Mutating an antibody Fv against the addiction module toxin RelE

Target, RelE from Eggerthellaceae: MYYYVLSDESGTRSFLDDWLNDPRSKEKARRLIATVVKITTNGLKWATETKRVRRISPDLYEIKNFSGAARVMAHIRVTEAIVMLRPFQGHSGTGSIPTATIASAVRQQRLVVELLEEDD

Starting Fv, numbered sequentially along each chain: VH: EVQLVQSGAEVKKPGASVKVSCKASGYTFTHRNIHWVRQAPGQGLEWIGGIYPRSGHAYYRRKFQGRVTMTADTSTSTVYMELSSLRSEDTAVYYCARDRGRFFFYGRAFYYWGQGTLVTVSS VL: DVQVTQSPSSLSASVGDRVTITCRSSQSFDELYLLFSLSWYLHKPGKAPQLLIYDVSNRASGVPDRFSGSGSGTDFTLTISSLQPEDFATYYCLQSYSDLYTFGQGTKVEIK

Predicted starting complex, target first:
């Protein structure tokens, strides 16, 4: 299972570039990548049972419990890929995801599906 | 089948501009970045810049900043590279190439290449 | 800006020889392999460059098994396990990250 990050509207950068180039967020990026690698190794069942992921809708997941309140929307399809879509901030003690965050992630997910179908 | 077809050879004088086209087919034009690479006689490959056709966002090697402009026409699935203030050292074969990246539009290999366009700059 | 240095600049070898070409980056991107790419190209006069290896170690479609890539950190290697007559060419590595793309200077491989 491969893992990827979707580029921003510039076509050349993603939120991971921003996190890795800022000392205040570099460790958060490292923890996210480590969590994603564990998901690819241990599988989606393990990730759900250990609360690293939560399913939001078909193939759409939240990746969590990797750093503070930071959470990441991802497209995950077993036997294909994990594609990190966008970060968002959670609130202490709440599991809710802002409606705008979900709507943006769904739009990104549609592009990801098209890109994966074109991949050689 | 992915194909990149470039415009024909050009002969220019120093100080002029040249505009080379690259017509893409066989994929969704707005999904992938197109890059430009050149090779001067006796020299290595040199990356010039790239463009993301969906946004029209272009990015250039610092050396070419201010002399190069890349544009995309989504109605014809064509990318253009214009190089201005031409010098004799700009004599080269110019290639367009599509980024083969896995739905990231940066950090990917160039799997598909145009046939090349010879630009000759002579007094 | 990132500097990318290939070695050697040229070499001569016989058919059947093992050939090793190295590419060294001035900056390490170990933790960034999703965002970092290093690829290898073969280029012959009068033809477009041909992708051999992408993302450090993956052979492109149709590329023979004798080509392999490896490396991490700042040091990357293209190996040709048994040089063939058609492998006479100039080889380039390409390092890419974000909007920064840098070719190595090239390695000319001459067949004796």

The structures and binding effects here are all computed, and would need experiments to confirm them.

1. VH H31R+Y106R. In CDR-H1, H31 hydrogen bonds to target E114 and E118 and rests against L115, while Y106 in CDR-H3 has no steady contact. The binder with these mutations is a weaker predicted hit than the running best, here the starting design. R31 forms a salt bridge to target E114 but lets go of E118, and R106 only grazes target Y3 and Y4. The new charge pair may not repay the loss of histidine's hydrogen bonds.

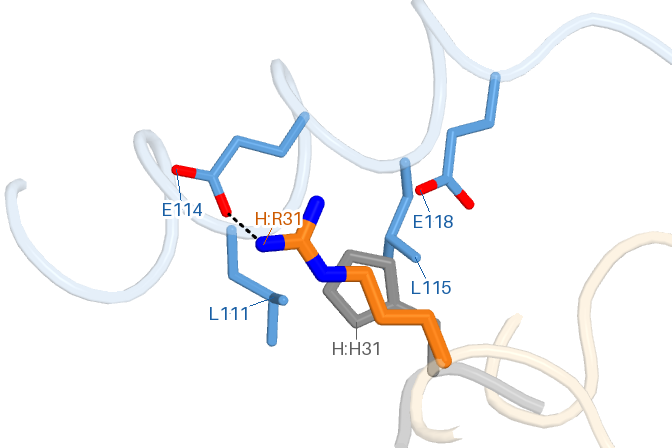
VH H31R beside target L111, E114, L115 and E118, with the old side chain gray, the new one orange and target residues blue. The close-ups each come from a single predicted structure, whose polar contacts are dashed; the text goes by what most predictions agree on, which may be fewer bonds.

2. VH F105L+Y106M. Neither of these CDR-H3 aromatics holds a lasting contact with the target. This variant is predicted to bind more avidly than the running best, and both mutations carry forward. L105 now sits against target V5 and M106 against target Y4. Flexible aliphatic side chains probably settle along this strand more easily than the rings do.

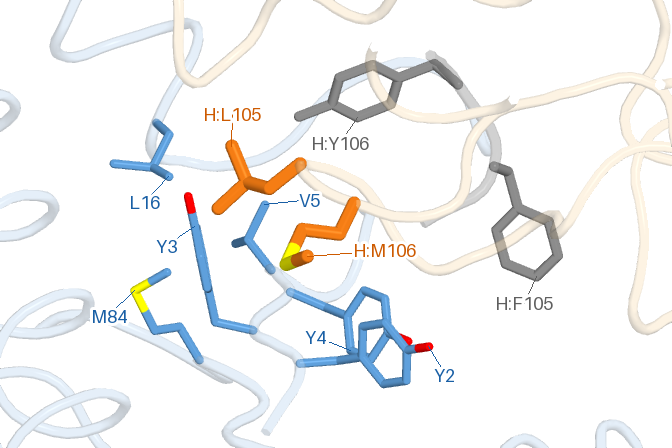
VH F105L+Y106M near target Y2, Y3, Y4 and V5, with the old binder laid onto the new pose.

3. VH T28S+R32K. Both CDR-H1 residues hold target E118, T28 by hydrogen bonds and R32 by a salt bridge. The variant shows sharply reduced predicted binding. S28 still hydrogen bonds to E118 and K32 still pairs with its charge, so the local contacts hardly explain the drop. The damage may be indirect, since VH R102 loses target L115 and VH F103 loses target Y4.

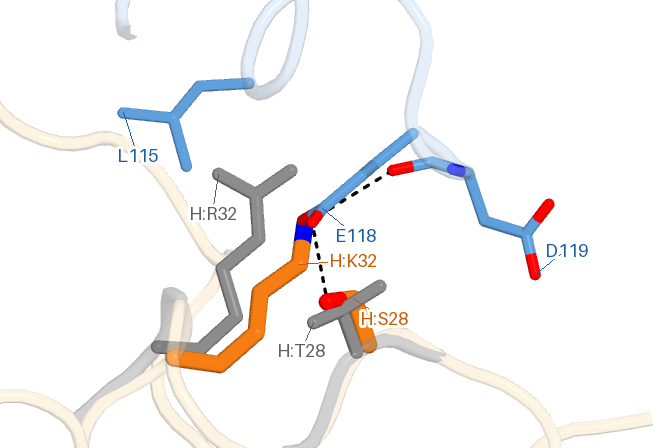
VH T28S+R32K with target L115, E118 and D119.

4. VH H57R+G101V. H57 in CDR-H2 lies against target S10, and G101 in CDR-H3 just brushes target G11. The resulting binder is a far weaker predicted hit than the running best. R57 keeps S10 and adds a salt bridge to target E9, while V101 finds no stable partner. These contacts do not account for the loss, though the loop might need glycine's backbone freedom at 101.

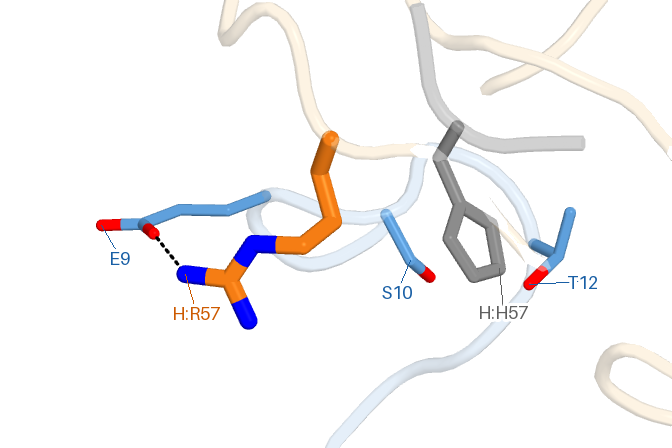
VH H57R next to target E9, S10 and T12.

5. VH F103L + VL L35Y. F103 in CDR-H3 covers a hydrophobic patch of target Y4, L6, V83, L115 and L116, and L35 in CDR-L1 meets target L16 and L20. This variant is expected to bind about as well as the running best, which stays in place. L103 gives up L6 and L116, while Y35 leaves L20 and hydrogen bonds to target S14 and D17. Polar gains may offset the thinner hydrophobic contact.

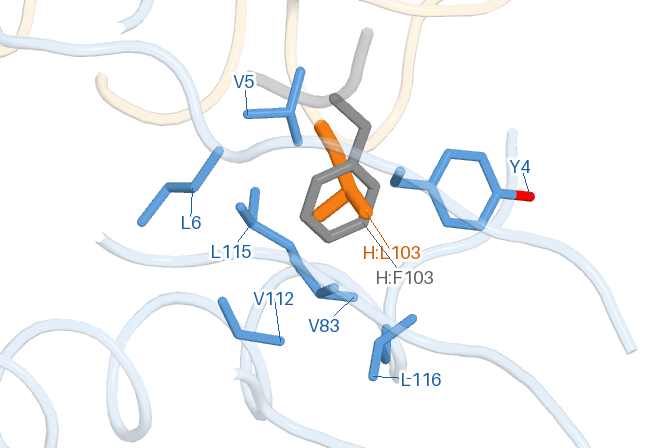
VH F103L among target Y4, L6, V83, L115 and L116.

6. VH H31K+R32L. H31 lies along target E114, L115 and E118, hydrogen bonding to the last, and R32 forms a salt bridge to that same glutamate. The variant shows greatly reduced binding in the prediction. K31 stays with E114 and L115, but neither new residue holds E118, and VH F103 slips off target V83. Taking these partners away from an acidic side chain is a plausible cause.

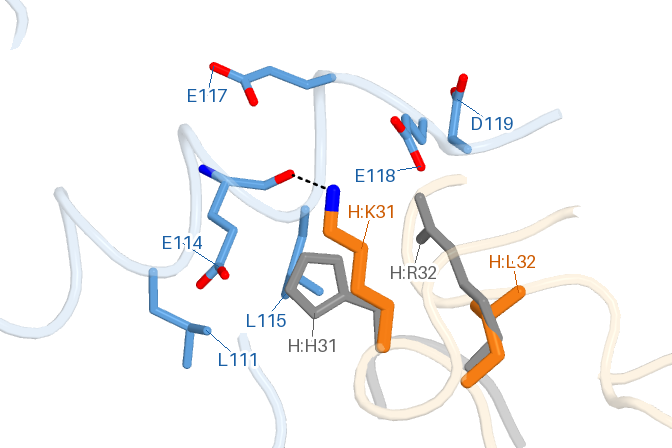
VH H31K+R32L facing target E114, L115, E118 and D119.

7. VH L105F + VL E31D. L105 touches target V5, and E31 in CDR-L1 makes salt bridges to target K26 and R30. The binder with this pair is computed to be a weaker hit than the running best. F105 keeps V5 and reaches target R13, S14 and D17, but D31 scarcely meets either basic residue. Aspartate is probably too short for those bridges, although the restored ring may share the blame.

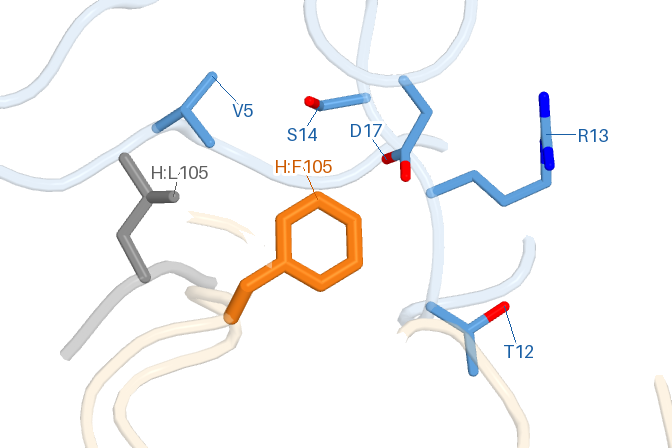
VH L105F near target V5, R13, S14 and D17, with the old binder overlaid on the new pose.

8. VH N33H+M106Y. N33 in CDR-H1 only skims target G11, and M106 leans on target Y4. This variant is predicted to bind about as well as the running best and is not kept. H33 hydrogen bonds to the G11 backbone, whereas the restored Y106 again finds no steady contact. The gain and loss may cancel, or both may be small.

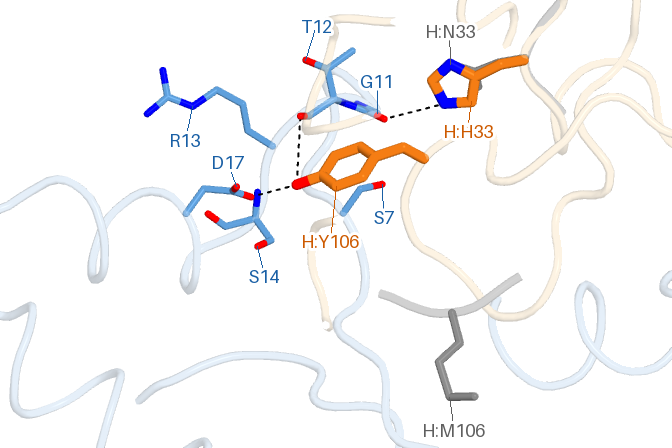
VH N33H+M106Y with target S7, G11, T12 and R13, the old binder laid onto the new pose.

9. VH R32N+R102W. R32 pairs with target E118, while R102 in CDR-H3 hydrogen bonds to target S7 and lies against L6 and L115. The variant shows much poorer predicted binding. N32 has no lasting contact, and W102 rests on target L116, which VH F103 no longer touches. Losing the salt bridge and the S7 hydrogen bonds together probably outweighs the few contacts gained elsewhere.

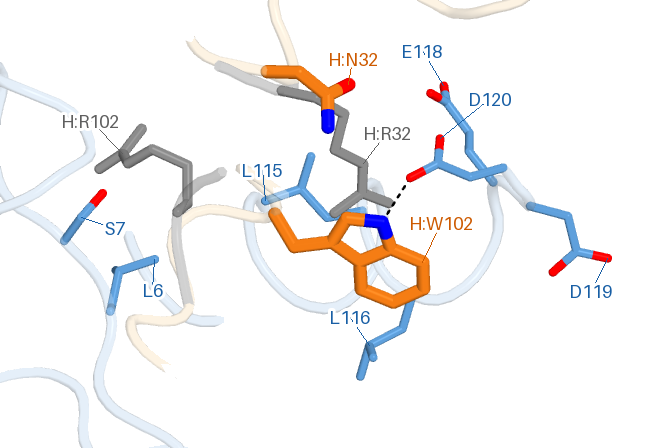
VH R32N+R102W beside target L6, S7, L115, L116 and E118.

10. VH F103L+F104Y. F103 occupies the hydrophobic patch, and its neighbour F104 contacts target S7 and T12. The binder with both mutations is predicted to be a comparable hit to the running best, so neither carries forward. L103 keeps the patch apart from target L6. Y104 makes a backbone hydrogen bond with target V5 and also bonds to S14 and D17. As in variant 5, a tyrosine reaching these polar residues may compensate for the smaller side chain at 103.

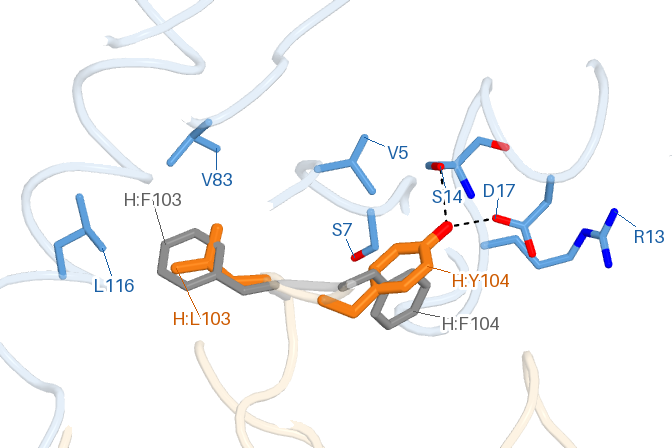
VH F103L+F104Y with target V5, S7, S14, D17, V83 and L116.

11. VH R32K+F104T. R32 supplies the salt bridge to target E118, and F104 lies over target S7 and T12. This variant is expected to bind about as well as the running best, which is retained. K32 preserves the bridge and hydrogen bonds to the target L115 backbone. T104 keeps S7 and T12, adds target R13 and pairs with the V5 backbone. Lysine therefore seems acceptable at 32 in some settings, and the drop in variant 3 cannot be pinned on it alone.

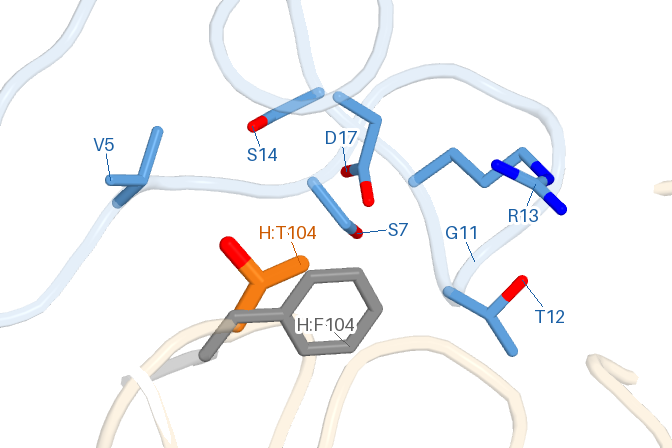
VH F104T near target V5, S7, T12 and R13.

12. VH T28V+F103N. T28 hydrogen bonds to target E118 through both backbone and side chain, and F103 spans the patch from target Y4 to L116. The variant shows essentially unchanged predicted binding and is not adopted. V28 merely rests against E118, while N103 touches target G11 and L115 and bonds to S7 through its backbone. VH F104 picks up target L6 and V83, and VH R102 picks up L116, so the neighbours appear to cover for the missing ring.

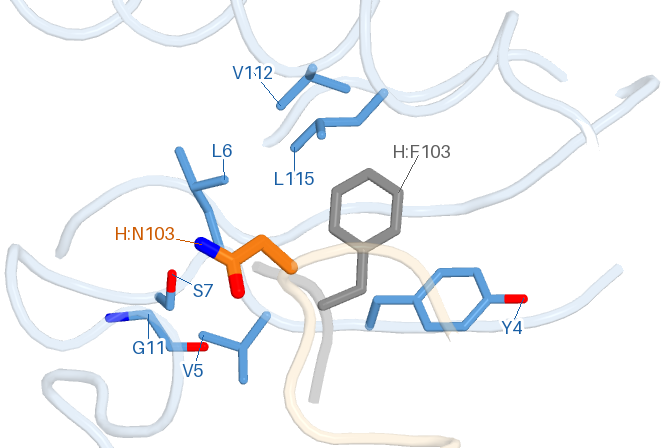
VH F103N among target Y4, L6, S7, G11 and L115.

13. VH F110L + VL D99S. F110 in CDR-H3 has no regular contact with the target, and D99 in CDR-L3 hardly reaches target T12. The binder with these mutations is a stronger predicted hit and becomes the running best. S99 settles against T12, while L110 stays out of contact. VH H57 also gains T12 and VH R102 bonds to the target D8 backbone, though contacts with target E9 and L20 are lost. A small neutral residue may suit T12 better than a carboxylate, but L110 could also be helping indirectly.

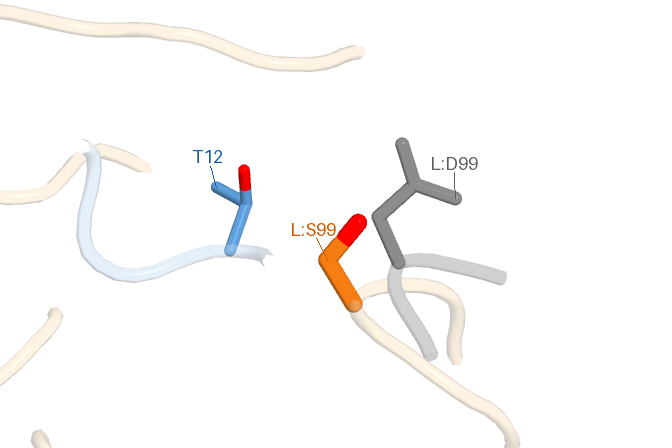
VL D99S beside target T12.

14. VH F104T + VL E31D. F104 now pairs with the target V5 backbone and contacts S7, T12 and R13, while E31 bridges to target K26 and R30. This variant is predicted to bind less avidly than the running best. T104 keeps those contacts and adds a hydrogen bond to target S14, but D31 loses its salt bridges. Since F104T is tolerated in variant 11 and E31D also features in the loss in variant 7, the shortened acid is the likelier cause.

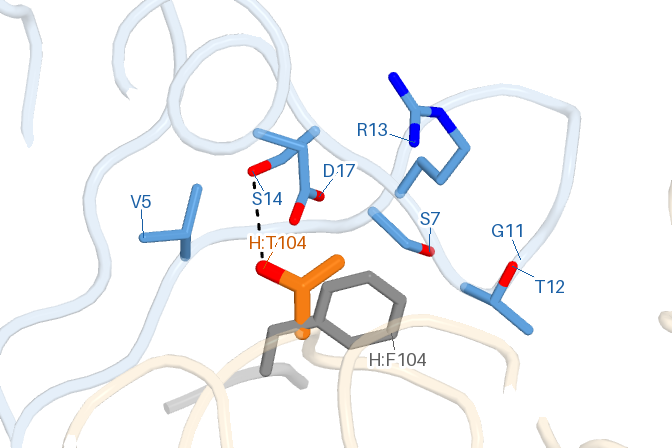
VH F104T with target V5, S7, T12, R13 and S14.

15. VH F104Y+L105F. F104 holds the target V5 backbone and the loop at S7, T12 and R13, and L105 nestles against target Y3, Y4, V5 and L16. The variant shows reduced binding in the model. Y104 only grazes S7, and F105 retains just V5. Tyrosine at 104 engages well beside L105 in variant 10, which suggests that a ring at 105, or crowding among adjacent aromatics, unseats the loop from the strand.

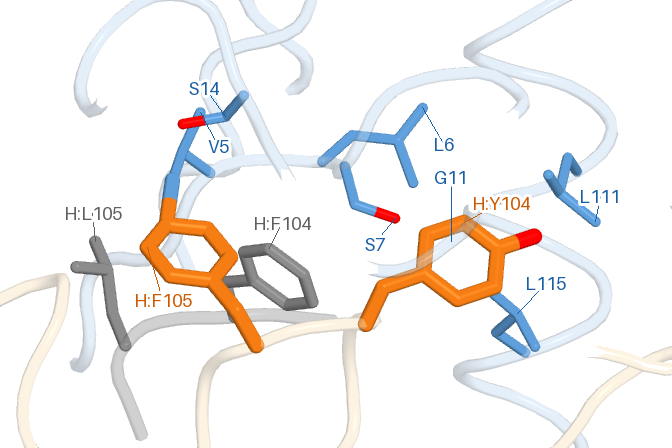
VH F104Y+L105F near target V5, L6, S7 and S14, with the old binder overlaid on the new pose.

16. VH T28N+H57T. T28 hydrogen bonds to target E118, and H57 sits against target T12. The binder with this pair is predicted to be a stronger hit than the running best, and both mutations are kept. N28 retains only the backbone hydrogen bond to E118. T57 touches target S10 as well as T12, and VH R102 closes onto target S7. Compact threonine may fit this loop better than histidine, though its effect is not separated from that of N28.

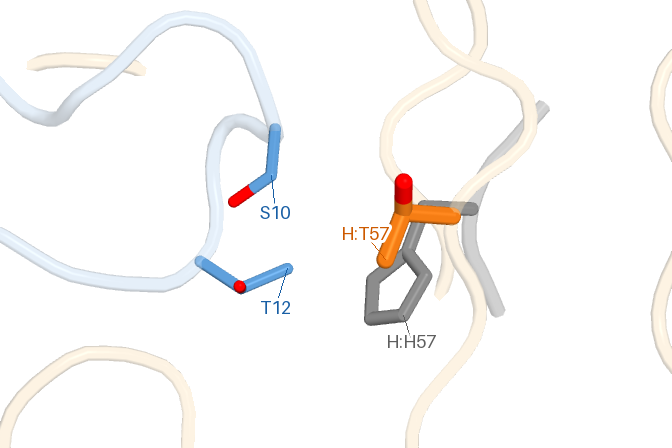
VH H57T beside target S10 and T12.

The overall best design is variant 16, which carries VH T28N+H57T+F105L+Y106M+F110L and VL D99S. It is predicted to bind far better than the starting Fv, and its interface is modelled with confidence.

Final sequence: VH: EVQLVQSGAEVKKPGASVKVSCKASGYNFTHRNIHWVRQAPGQGLEWIGGIYPRSGTAYYRRKFQGRVTMTADTSTSTVYMELSSLRSEDTAVYYCARDRGRFFLMGRALYYWGQGTLVTVSS VL: DVQVTQSPSSLSASVGDRVTITCRSSQSFDELYLLFSLSWYLHKPGKAPQLLIYDVSNRASGVPDRFSGSGSGTDFTLTISSLQPEDFATYYCLQSYSSLYTFGQGTKVEIK

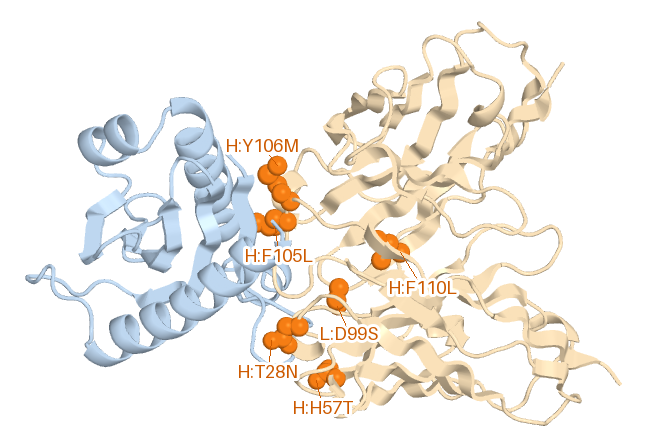
The whole final complex, with the target pale blue, the binder pale orange and side chains that differ from the start as orange spheres.

Because the mutations come in pairs, preferences at single positions are inferences. With that caveat, the predictions favor a CDR-H3 that runs along target Y3 to S7, with backbone hydrogen bonds from VH 102, 104 and 106. They favor arginine at VH 102 for target S7, and aliphatic side chains along the strand, leucine at VH 105 more clearly than methionine at 106. The target patch of Y4, L6, V83, L115 and L116 wants hydrophobic cover. VH F103 supplies it, although 103 and 104 both accept substitutions in some pairings.

Around that core, the predictions favor histidine at VH 31 and a positive charge at VH 32 for target E118, and a glutamate at VL 31 long enough to reach target R30. Small neutral polar residues at VH 57 and VL 99 suit the target loop at S10 to T12. They argue against an uncharged VH 32, arginine or lysine at VH 31, phenylalanine at VH 105 and aspartate at VL 31. On thinner evidence, they also disfavor arginine at VH 57, valine at VH 101 and tryptophan at VH 102.